# Nanobody mutants against tryptophan synthase alpha chain

Target, tryptophan synthase alpha chain: MARISVAFEHRKAFIAFITGGDPDIETTEALIPQMAAAGADIIAIGIPFSDPIAEGIVIQQADERALRAGTTTDKLLDMVKRVRKKVTIPLVFMTYINPVFTYGTKHFFEKCAECGIDGVVIPDVPFEEREEVNGACVAAGIELITMIAPTSRERIDMISRYANGFLYCMSPLGVPEVRSKTIADLKEMINHIKEVSNIPCAISFGITTPEQAQEIATVSDGTIVGSAIVQLIAQNGKNCIEPVCQYVRKMKEAVASA

Starting nanobody, numbered sequentially along the chain: EVQLVESGGGLVQAGGSLRLFCAASGFTVSDYPMAWLRQAPGKRREWVALIWPSGDTFYADSVKDRFTISRDNAKNTVSLQMNSLKPEDTAIYFCARDEDMFRLLWGQGTQVTVSS

Co-folded model of the target and the binder:
């Protein structure tokens, strides 16, 4: 198993997302070690993009702040290299495919490996279209994290057999959601996954409170939180470290008690 | 089922005001970031206003100080007060629930047309 799956051994994982360079590189660099010390088991770092395919407004605002502050992919890679000297937990980039193409796909993943990135999530590259990107990831020793929502049993089986690191589980795209029904659908999907694979499954589903995180952790191997942390950074700017770390501590405590 | 139904659109003269409403069912609006987006003909959909569960609000630069997002938790609605309207504000306006990171749930939209 790759380094990423170790984060799930003997524990329910808390996975935290931040936008790299929001509010600036210096703050992100200081924040990551503090989040790890506060209990984050994996940190996902968004690469900001000026023309996102992403539909999430909170993340679009964070990208705008980071880009306005001068964030580039090279600056984020350099920052990760420095942070990796202080942090041992898995670090994952979250990026759309166009910044990867612009950087040079093979070169990007080689730089990721050199700087100490363990994996990548690329939301606009579906599992079925992963071949070229996955080849470059494998060649560099970078795990391509697969996103999955409830779908046919056959597709679940296919994805589960070939996925690496962990499965990023989310609600179905565009489906109206009643919270309890969505959790039940996700639980059912995870049960099917576990029939064919030992891959850890972490759920991302509108989580803001410790109670919600605990609920999700009871049906999964971990919990993914992004927008709530990004909101704290937006509210506090360069003073975000303590508020974010207090939040991470509370969330990790809730996830661990599941 | 979860639904977002926008209303209150229409034709208004430049300098005028209009209030949009978004009726939400199947979930509690105060539990999610809620937003208004708009799409003008031939342009990309752009966000306009956002209200977080905390009640904090954010606005695109193009509408700041003219538009106000609010919510009514008792009616489970989100609204957008639009003042000092300009022809450039002509668009289909969508209410949306911001999912964590990558996803929006939105309605079918309501047309706002601002004549000069």
């Amino acid at each position: 198993m790759a380094r990423i799956s170790v984060a799930f051994e003997h524990r329910k994982a808390f996975i935290a997302f931040i936008t790299g360079g929001d509010p600036d590189i210096e703050t992100t660099e200081a924040l990551i070690p503090q989040m790890a010390a506060a209990g984050a088991d994996i940190i996902a770092i968004g690469i900001p993009f000026s023309d996102p395919i992403a539909e999430g407004i909170v993340i679009q605002q964070a990208d705008e702040r980071a880009l306005r502050a001068g964030t580039t992919t090279d600056k984020l890679l350099d920052m990760v290299k420095r942070v990796r000297k202080k942090v041992t937990i898995p670090l994952v980039f979250m990026t759309y495919i166009n910044p990867v193409f612009t950087y040079g796909t093979k070169h990007f993943f080689e730089k990721c490996a050199e700087c100490g990135i363990d994996g990548v999530v690329i939301p606009d590259v579906p599992f079925e279209e992963r071949e070229e990107v996955n080849g470059a990831c494998v060649a560099a020793g970078i795990e391509l994290i697969t996103m999955i929502a409830p779908t046919s049993r056959e597709r679940i089986d296919m994805i589960s057999r070939y996925a690496n690191g962990f499965l990023y589980c989310m609600s179905p795209l565009g489906v109206p959601e009643v919270r309890s029904k969505t959790i039940a659908d996700l639980k059912e999907m995870i049960n099917h996954i576990k029939e064919v694979s030992n891959i850890p499954c972490a759920i991302s589903f509108g989580i803001t409170t410790p109670e919600q995180a605990q609920e999700i952790a009871t049906v999964s191997d971990g919990t993914i939180v992004g927008s709530a942390i990004v909101q704290l950074i937006a509210q506090n700017g360069k003073n975000c470290i303590e508020p974010v770390c207090q939040y991470v501590r509370k969330m990790k405590e809730a996830v661990a008690s599941a | 089922e979860v639904q977002l139904v926008e209303s209150g659109g229409g034709l208004v003269q430049a300098g005028g005001s209009l209030r949009l409403f978004c009726a939400a069912s199947g979930f509690t609006v105060s539990d999610y970031p809620m937003a208004w987006l708009r799409q003008a003909p031939g342009k990309r959909r752009e966000w306009v206003a956002l209200i977080w569960p905390s009640g904090d609000t954010f606005y695109a630069d193009s509408v700041k100080d003219r538009f106000t997002i609010s919510r009514d938790n008792a009616k489970n609605t989100v609204s957008l007060q639009m003042n000092s309207l300009k022809p450039e504000d002509t668009a289909i306006y969508f209410c949306a629930r911001d999912e964590d990171m990558f996803r929006l749930l939105w309605g079918q939209g309501t047309q706002v047309t601002v004549s000069s």

All structures and binding outcomes here are computational estimates, and none has been measured.

Mutant 1. F102N replaces a CDR3 phenylalanine that sits against target M94, Y96, P123, M147 and Y168. Following this mutation, the nanobody is predicted to bind much more weakly. No reliable complex emerges, probably because a small polar amide suits this largely hydrophobic pocket poorly.

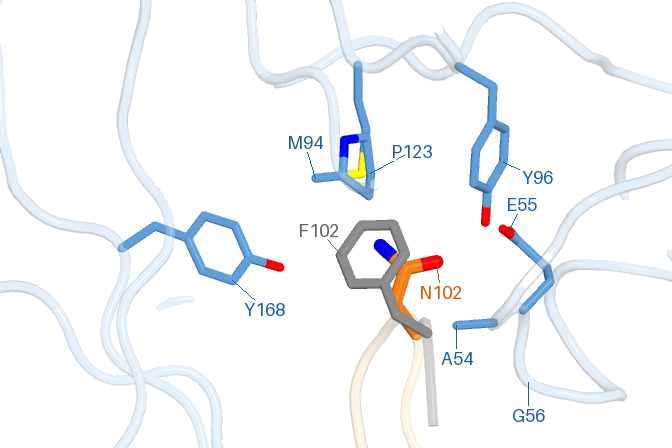
F102N near target M94, Y96, P123 and Y168, with the old side chain gray, the new one orange and target residues blue. Dashes in these pictures mark polar contacts in a single prediction; the text follows the consensus of the predictions, so the two can differ.

Mutant 2. W52V+F58Y+D98E+M101L alters two loops. In CDR2, W52 rests on target Q231, A234 and Q235, and F58 grazes target Q61. In CDR3, D98 hydrogen-bonds to the backbone of target I57 and V58, and M101 contacts target F17, I59, Y168 and G226. The combination is predicted to weaken binding. Its pose is uncertain, and no single mutation can be blamed.

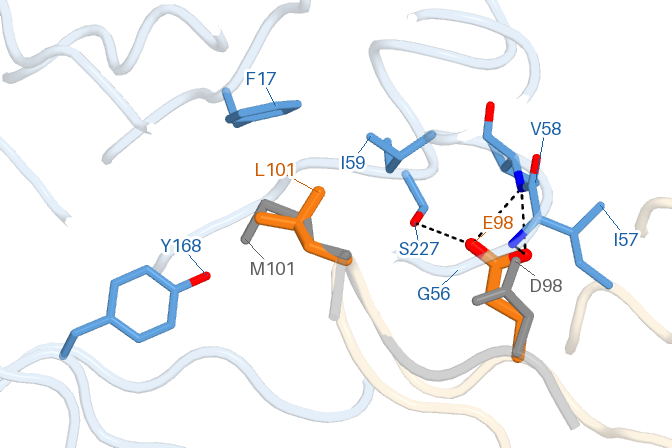
M101L and D98E near target F17, I57, V58, I59 and Y168.

Mutant 3. L104I reshapes a CDR3 side chain lying against target E55 and I57. The predicted effect on binding is about neutral, so the starting design is kept. I104 retains both neighbors and adds target G56, while new contacts elsewhere include a hydrogen bond from binder W47 to target E64. The site seems to accept either isomer, and the extra contacts bring no clear gain.

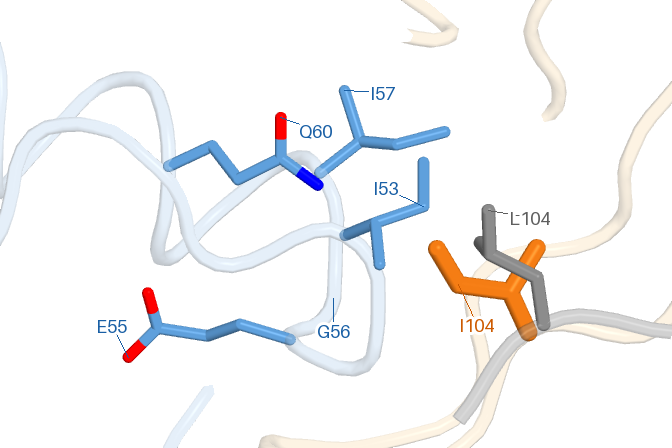
L104I near target E55, G56 and I57.

Mutant 4. G26P+D98Y+R103L changes a CDR1 glycine that brushes target V178, the aspartate bonded to target I57 and V58, and a CDR3 arginine that hydrogen-bonds to the backbone of target S171 and P172. With these mutations, the nanobody is expected to bind far more weakly. It has no dependable pose. Losing backbone hydrogen bonds at both CDR3 positions is a plausible cause.

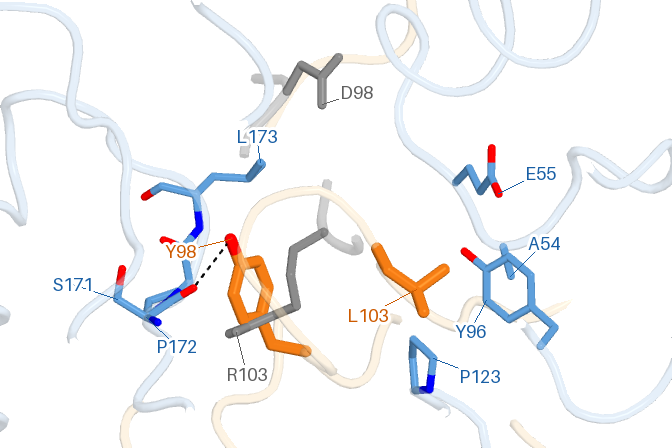
R103L and D98Y near target E55, Y96, S171, P172 and L173.

Mutant 5. F58Y+D98H+D100N alters the ring beside target Q61 and two CDR3 aspartates: D98, which holds the target backbone, and D100, which hydrogen-bonds to target S204 and S227. The set is predicted to weaken binding greatly. The nanobody cannot be placed with confidence, perhaps because these sites prefer carboxylates as hydrogen-bond acceptors.

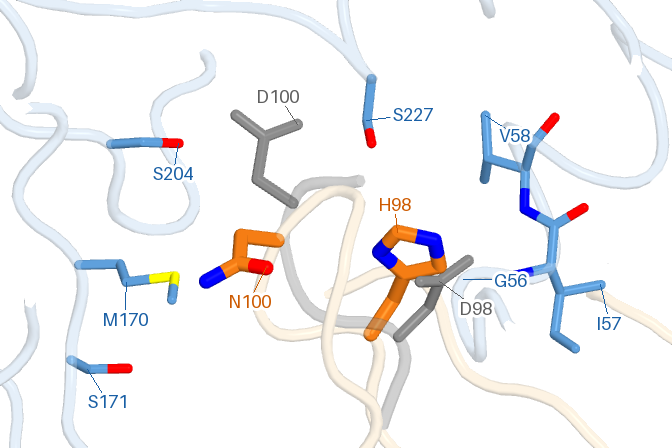
D100N and D98H laid onto the earlier design's pose, near target I57, V58, S204 and S227.

Mutant 6. W52L+S54P+L104M replaces the CDR2 tryptophan on target Q231, A234 and Q235, a serine just reaching target Q235, and the CDR3 leucine on target E55 and I57. The computed effect on binding is strongly favorable, and this becomes the best design so far. L52 keeps target Q231 and Q235, P54 stays peripheral, and M104 meets target G56 and I57. Binder A35 and W47 gain contacts with target I57 and E64, respectively, but they also do so in the neutral mutant 3. A smaller residue at 52 may let CDR2 settle better against the target helix, though its share is not isolated.

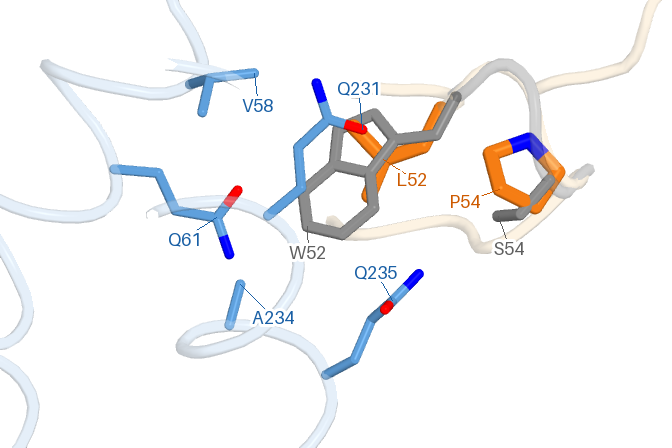
W52L and S54P near target Q231, A234 and Q235.

Mutant 7. F58L removes a CDR2 ring that, in the best design so far, leans on target Q61 and A234. Following this mutation, predicted binding is much weaker. L58 finds no lasting partner, binder W47 stops packing against target E64, and binder D61 loses its salt bridge to target R68. The ring probably spans a gap between two target helices that leucine cannot fill.

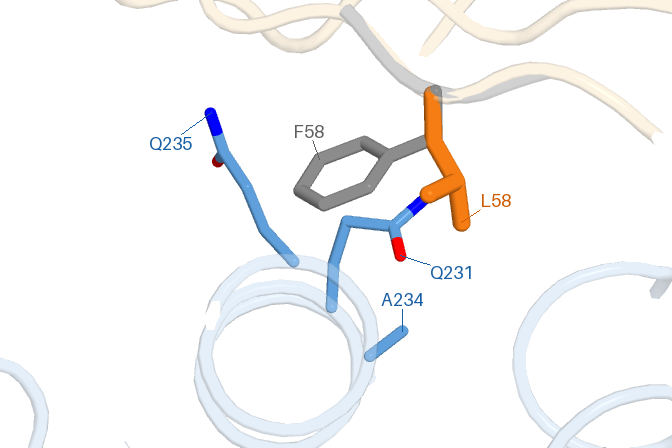
F58L near target Q231, A234 and Q235, with the old binder laid onto the new pose.

Mutant 8. G26S+L50P+D98E+F102L involves all three CDRs. Binder G26 skims target E177, L50 and D98 both engage target I57 and V58, and F102 fills the hydrophobic pocket. Together the mutations are predicted to weaken binding sharply. S26 has no stable contact, and P50 trades target V58 for Q61. E98 keeps the backbone hydrogen bonds and adds a bond to target S227, while L102 stays in the pocket but loses target Y168. Binder L37 and F58 also lose contacts, suggesting that the proline or the longer acid shifts the wider interface.

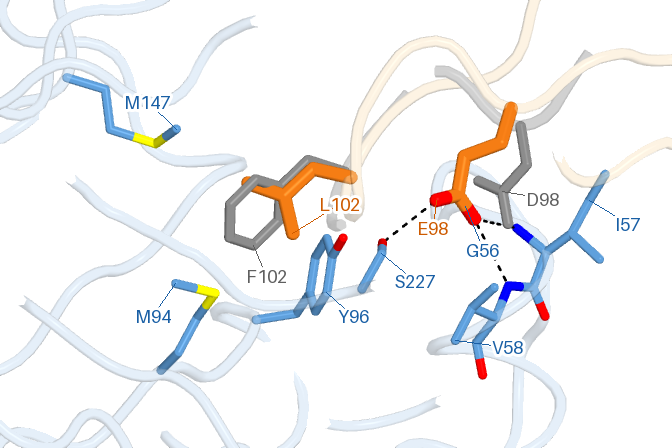
F102L and D98E near target I57, V58, M94, M147 and S227.

Mutant 9. A35I+F102Y+M104N changes the pocket phenylalanine and two residues touching target I57, one in CDR1 and one in CDR3. The modelled effect on binding is severely detrimental, with no trustworthy pose. Crowding at 35, a buried hydroxyl at 102 and lost hydrophobic contact at 104 could each contribute.

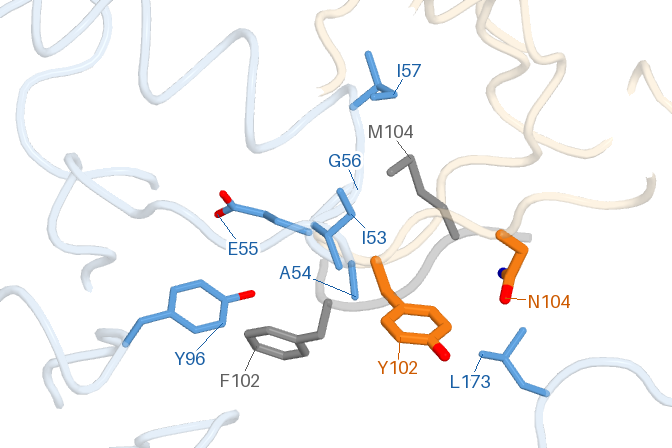
F102Y and M104N laid onto the earlier design's pose, near target G56, I57, Y96 and L173.

Mutant 10. D56S shortens a CDR2 residue that touches and hydrogen-bonds to target Q235. Following this mutation, the nanobody is predicted to bind more strongly, and the change is carried forward. S56 only grazes target Q235. Binder F102 gains target M170, and binder R103 moves its hydrogen bond from the backbone of target S171 to P172. These contacts do not readily explain the gain, although serine may cost less to desolvate than aspartate.

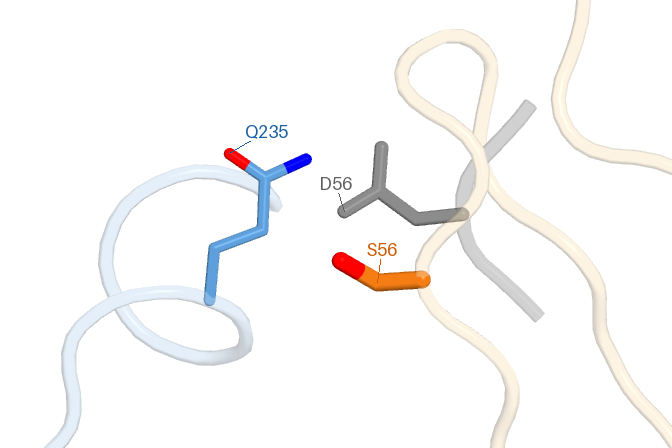
D56S beside target Q235.

Mutant 11. P54K+F102L+M104Y+L105F replaces the proline now resting on target Q235, the pocket phenylalanine, the methionine on target G56 and I57, and a CDR3 leucine with no consistent partner. The combination is predicted to strengthen binding and becomes the best design so far. K54 hardly reaches target Q235, L102 sits among target M94, P123, M147 and Y168, and Y104 keeps target I57. F105 now covers target V175 and P176, a hydrophobic contact that may contribute to the gain. Leucine is evidently tolerated at 102 here, so mutant 8 probably suffers from its other mutations.

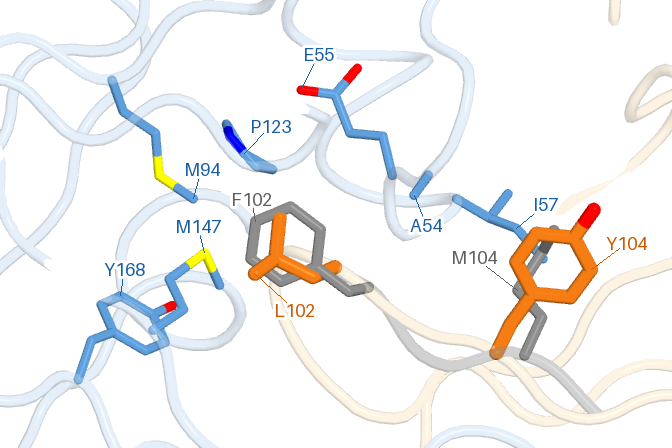
F102L and M104Y near target I57, M94, P123, M147 and Y168.

Mutant 12. L102G removes the side chain held among target M94, P123, M147 and Y168. The predicted effect on binding is highly detrimental, and no convincing complex forms. Glycine would leave the pocket empty, which, alongside mutant 1, suggests a need for nonpolar bulk.

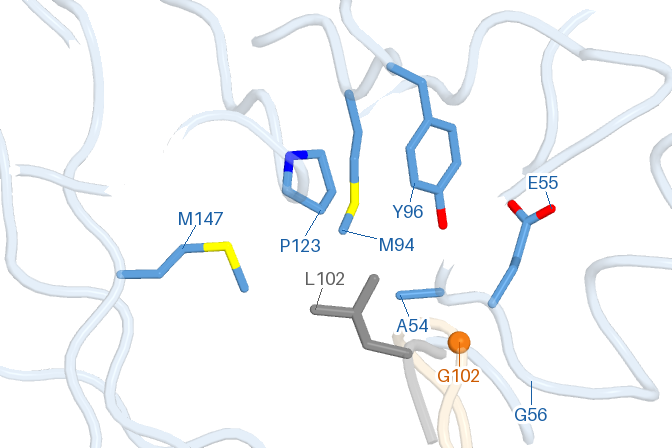
L102G laid onto the earlier design's pose, near target M94, Y96, P123 and M147.

Mutant 13. K54R swaps one positive side chain for another where CDR2 lightly touches target Q235. Following this mutation, the nanobody is expected to bind much more weakly. Its placement becomes uncertain, and lysine's faint contact does not explain so large a loss.

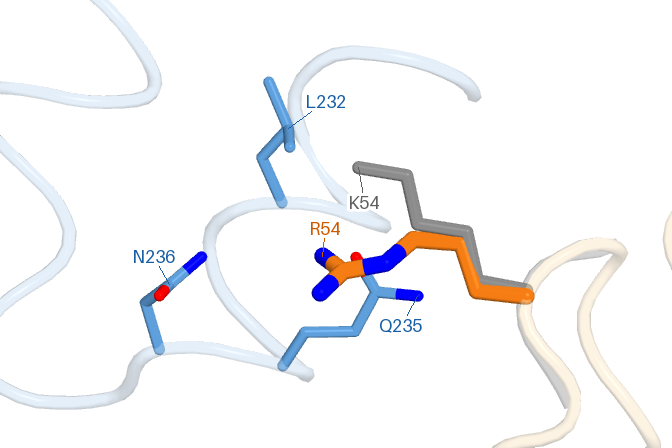
K54R laid onto the earlier design's pose, near target L232, Q235 and N236.

Mutant 14. L52T+D100Q+R103K changes the leucine on target Q231 and Q235, an aspartate now only skimming target G56, S204 and S227, and the arginine that bonds to the backbone of target S171 and lies along L173. The set is predicted to weaken binding greatly. No reliable pose shows why, but lysine may not reproduce arginine's hydrogen-bond geometry, and threonine offers less nonpolar surface than leucine.

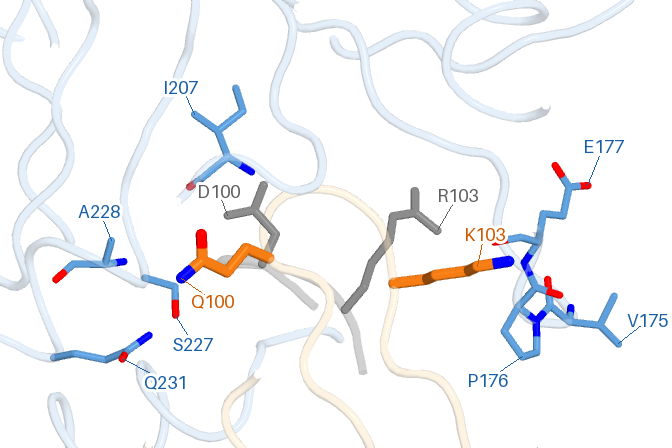
R103K and D100Q laid onto the earlier design's pose, near target V175, P176, S227 and Q231.

The best design overall is mutant 11. It carries W52L+S54K+D56S+F102L+L104Y+L105F relative to the starting nanobody and is predicted to bind far more strongly, through a confidently modelled interface.

Final sequence: EVQLVESGGGLVQAGGSLRLFCAASGFTVSDYPMAWLRQAPGKRREWVALILPKGSTFYADSVKDRFTISRDNAKNTVSLQMNSLKPEDTAIYFCARDEDMLRYFWGQGTQVTVSS

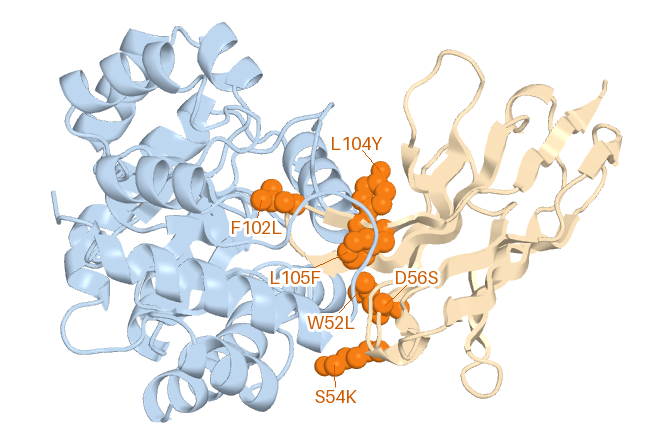
The whole final complex, with the target pale blue, the binder pale orange and side chains that differ from the start as orange spheres.

Against this target, the predictions favor a CDR3 that combines nonpolar packing with hydrogen bonds to the target backbone. Position 102 suits phenylalanine or leucine, while asparagine and glycine fare badly. M101 lies against target F17 and I59, and F105 reaches target V175 and P176. Position 104 accepts several large, mostly nonpolar residues against target I57. D98, D100 and R103 appear worth keeping, although they are only ever changed in combinations.

In CDR2, the predictions favor phenylalanine over leucine at 58, serine over aspartate at 56 and lysine over arginine at 54, with leucine at 52 supported only as part of a set. Framework R44, W47 and D61 complete the modelled interface by pairing with target D51, E64 and R68, respectively. The clearest changes to avoid are emptying the pocket at 102, putting a small polar residue there, removing the ring at 58 and placing arginine at 54.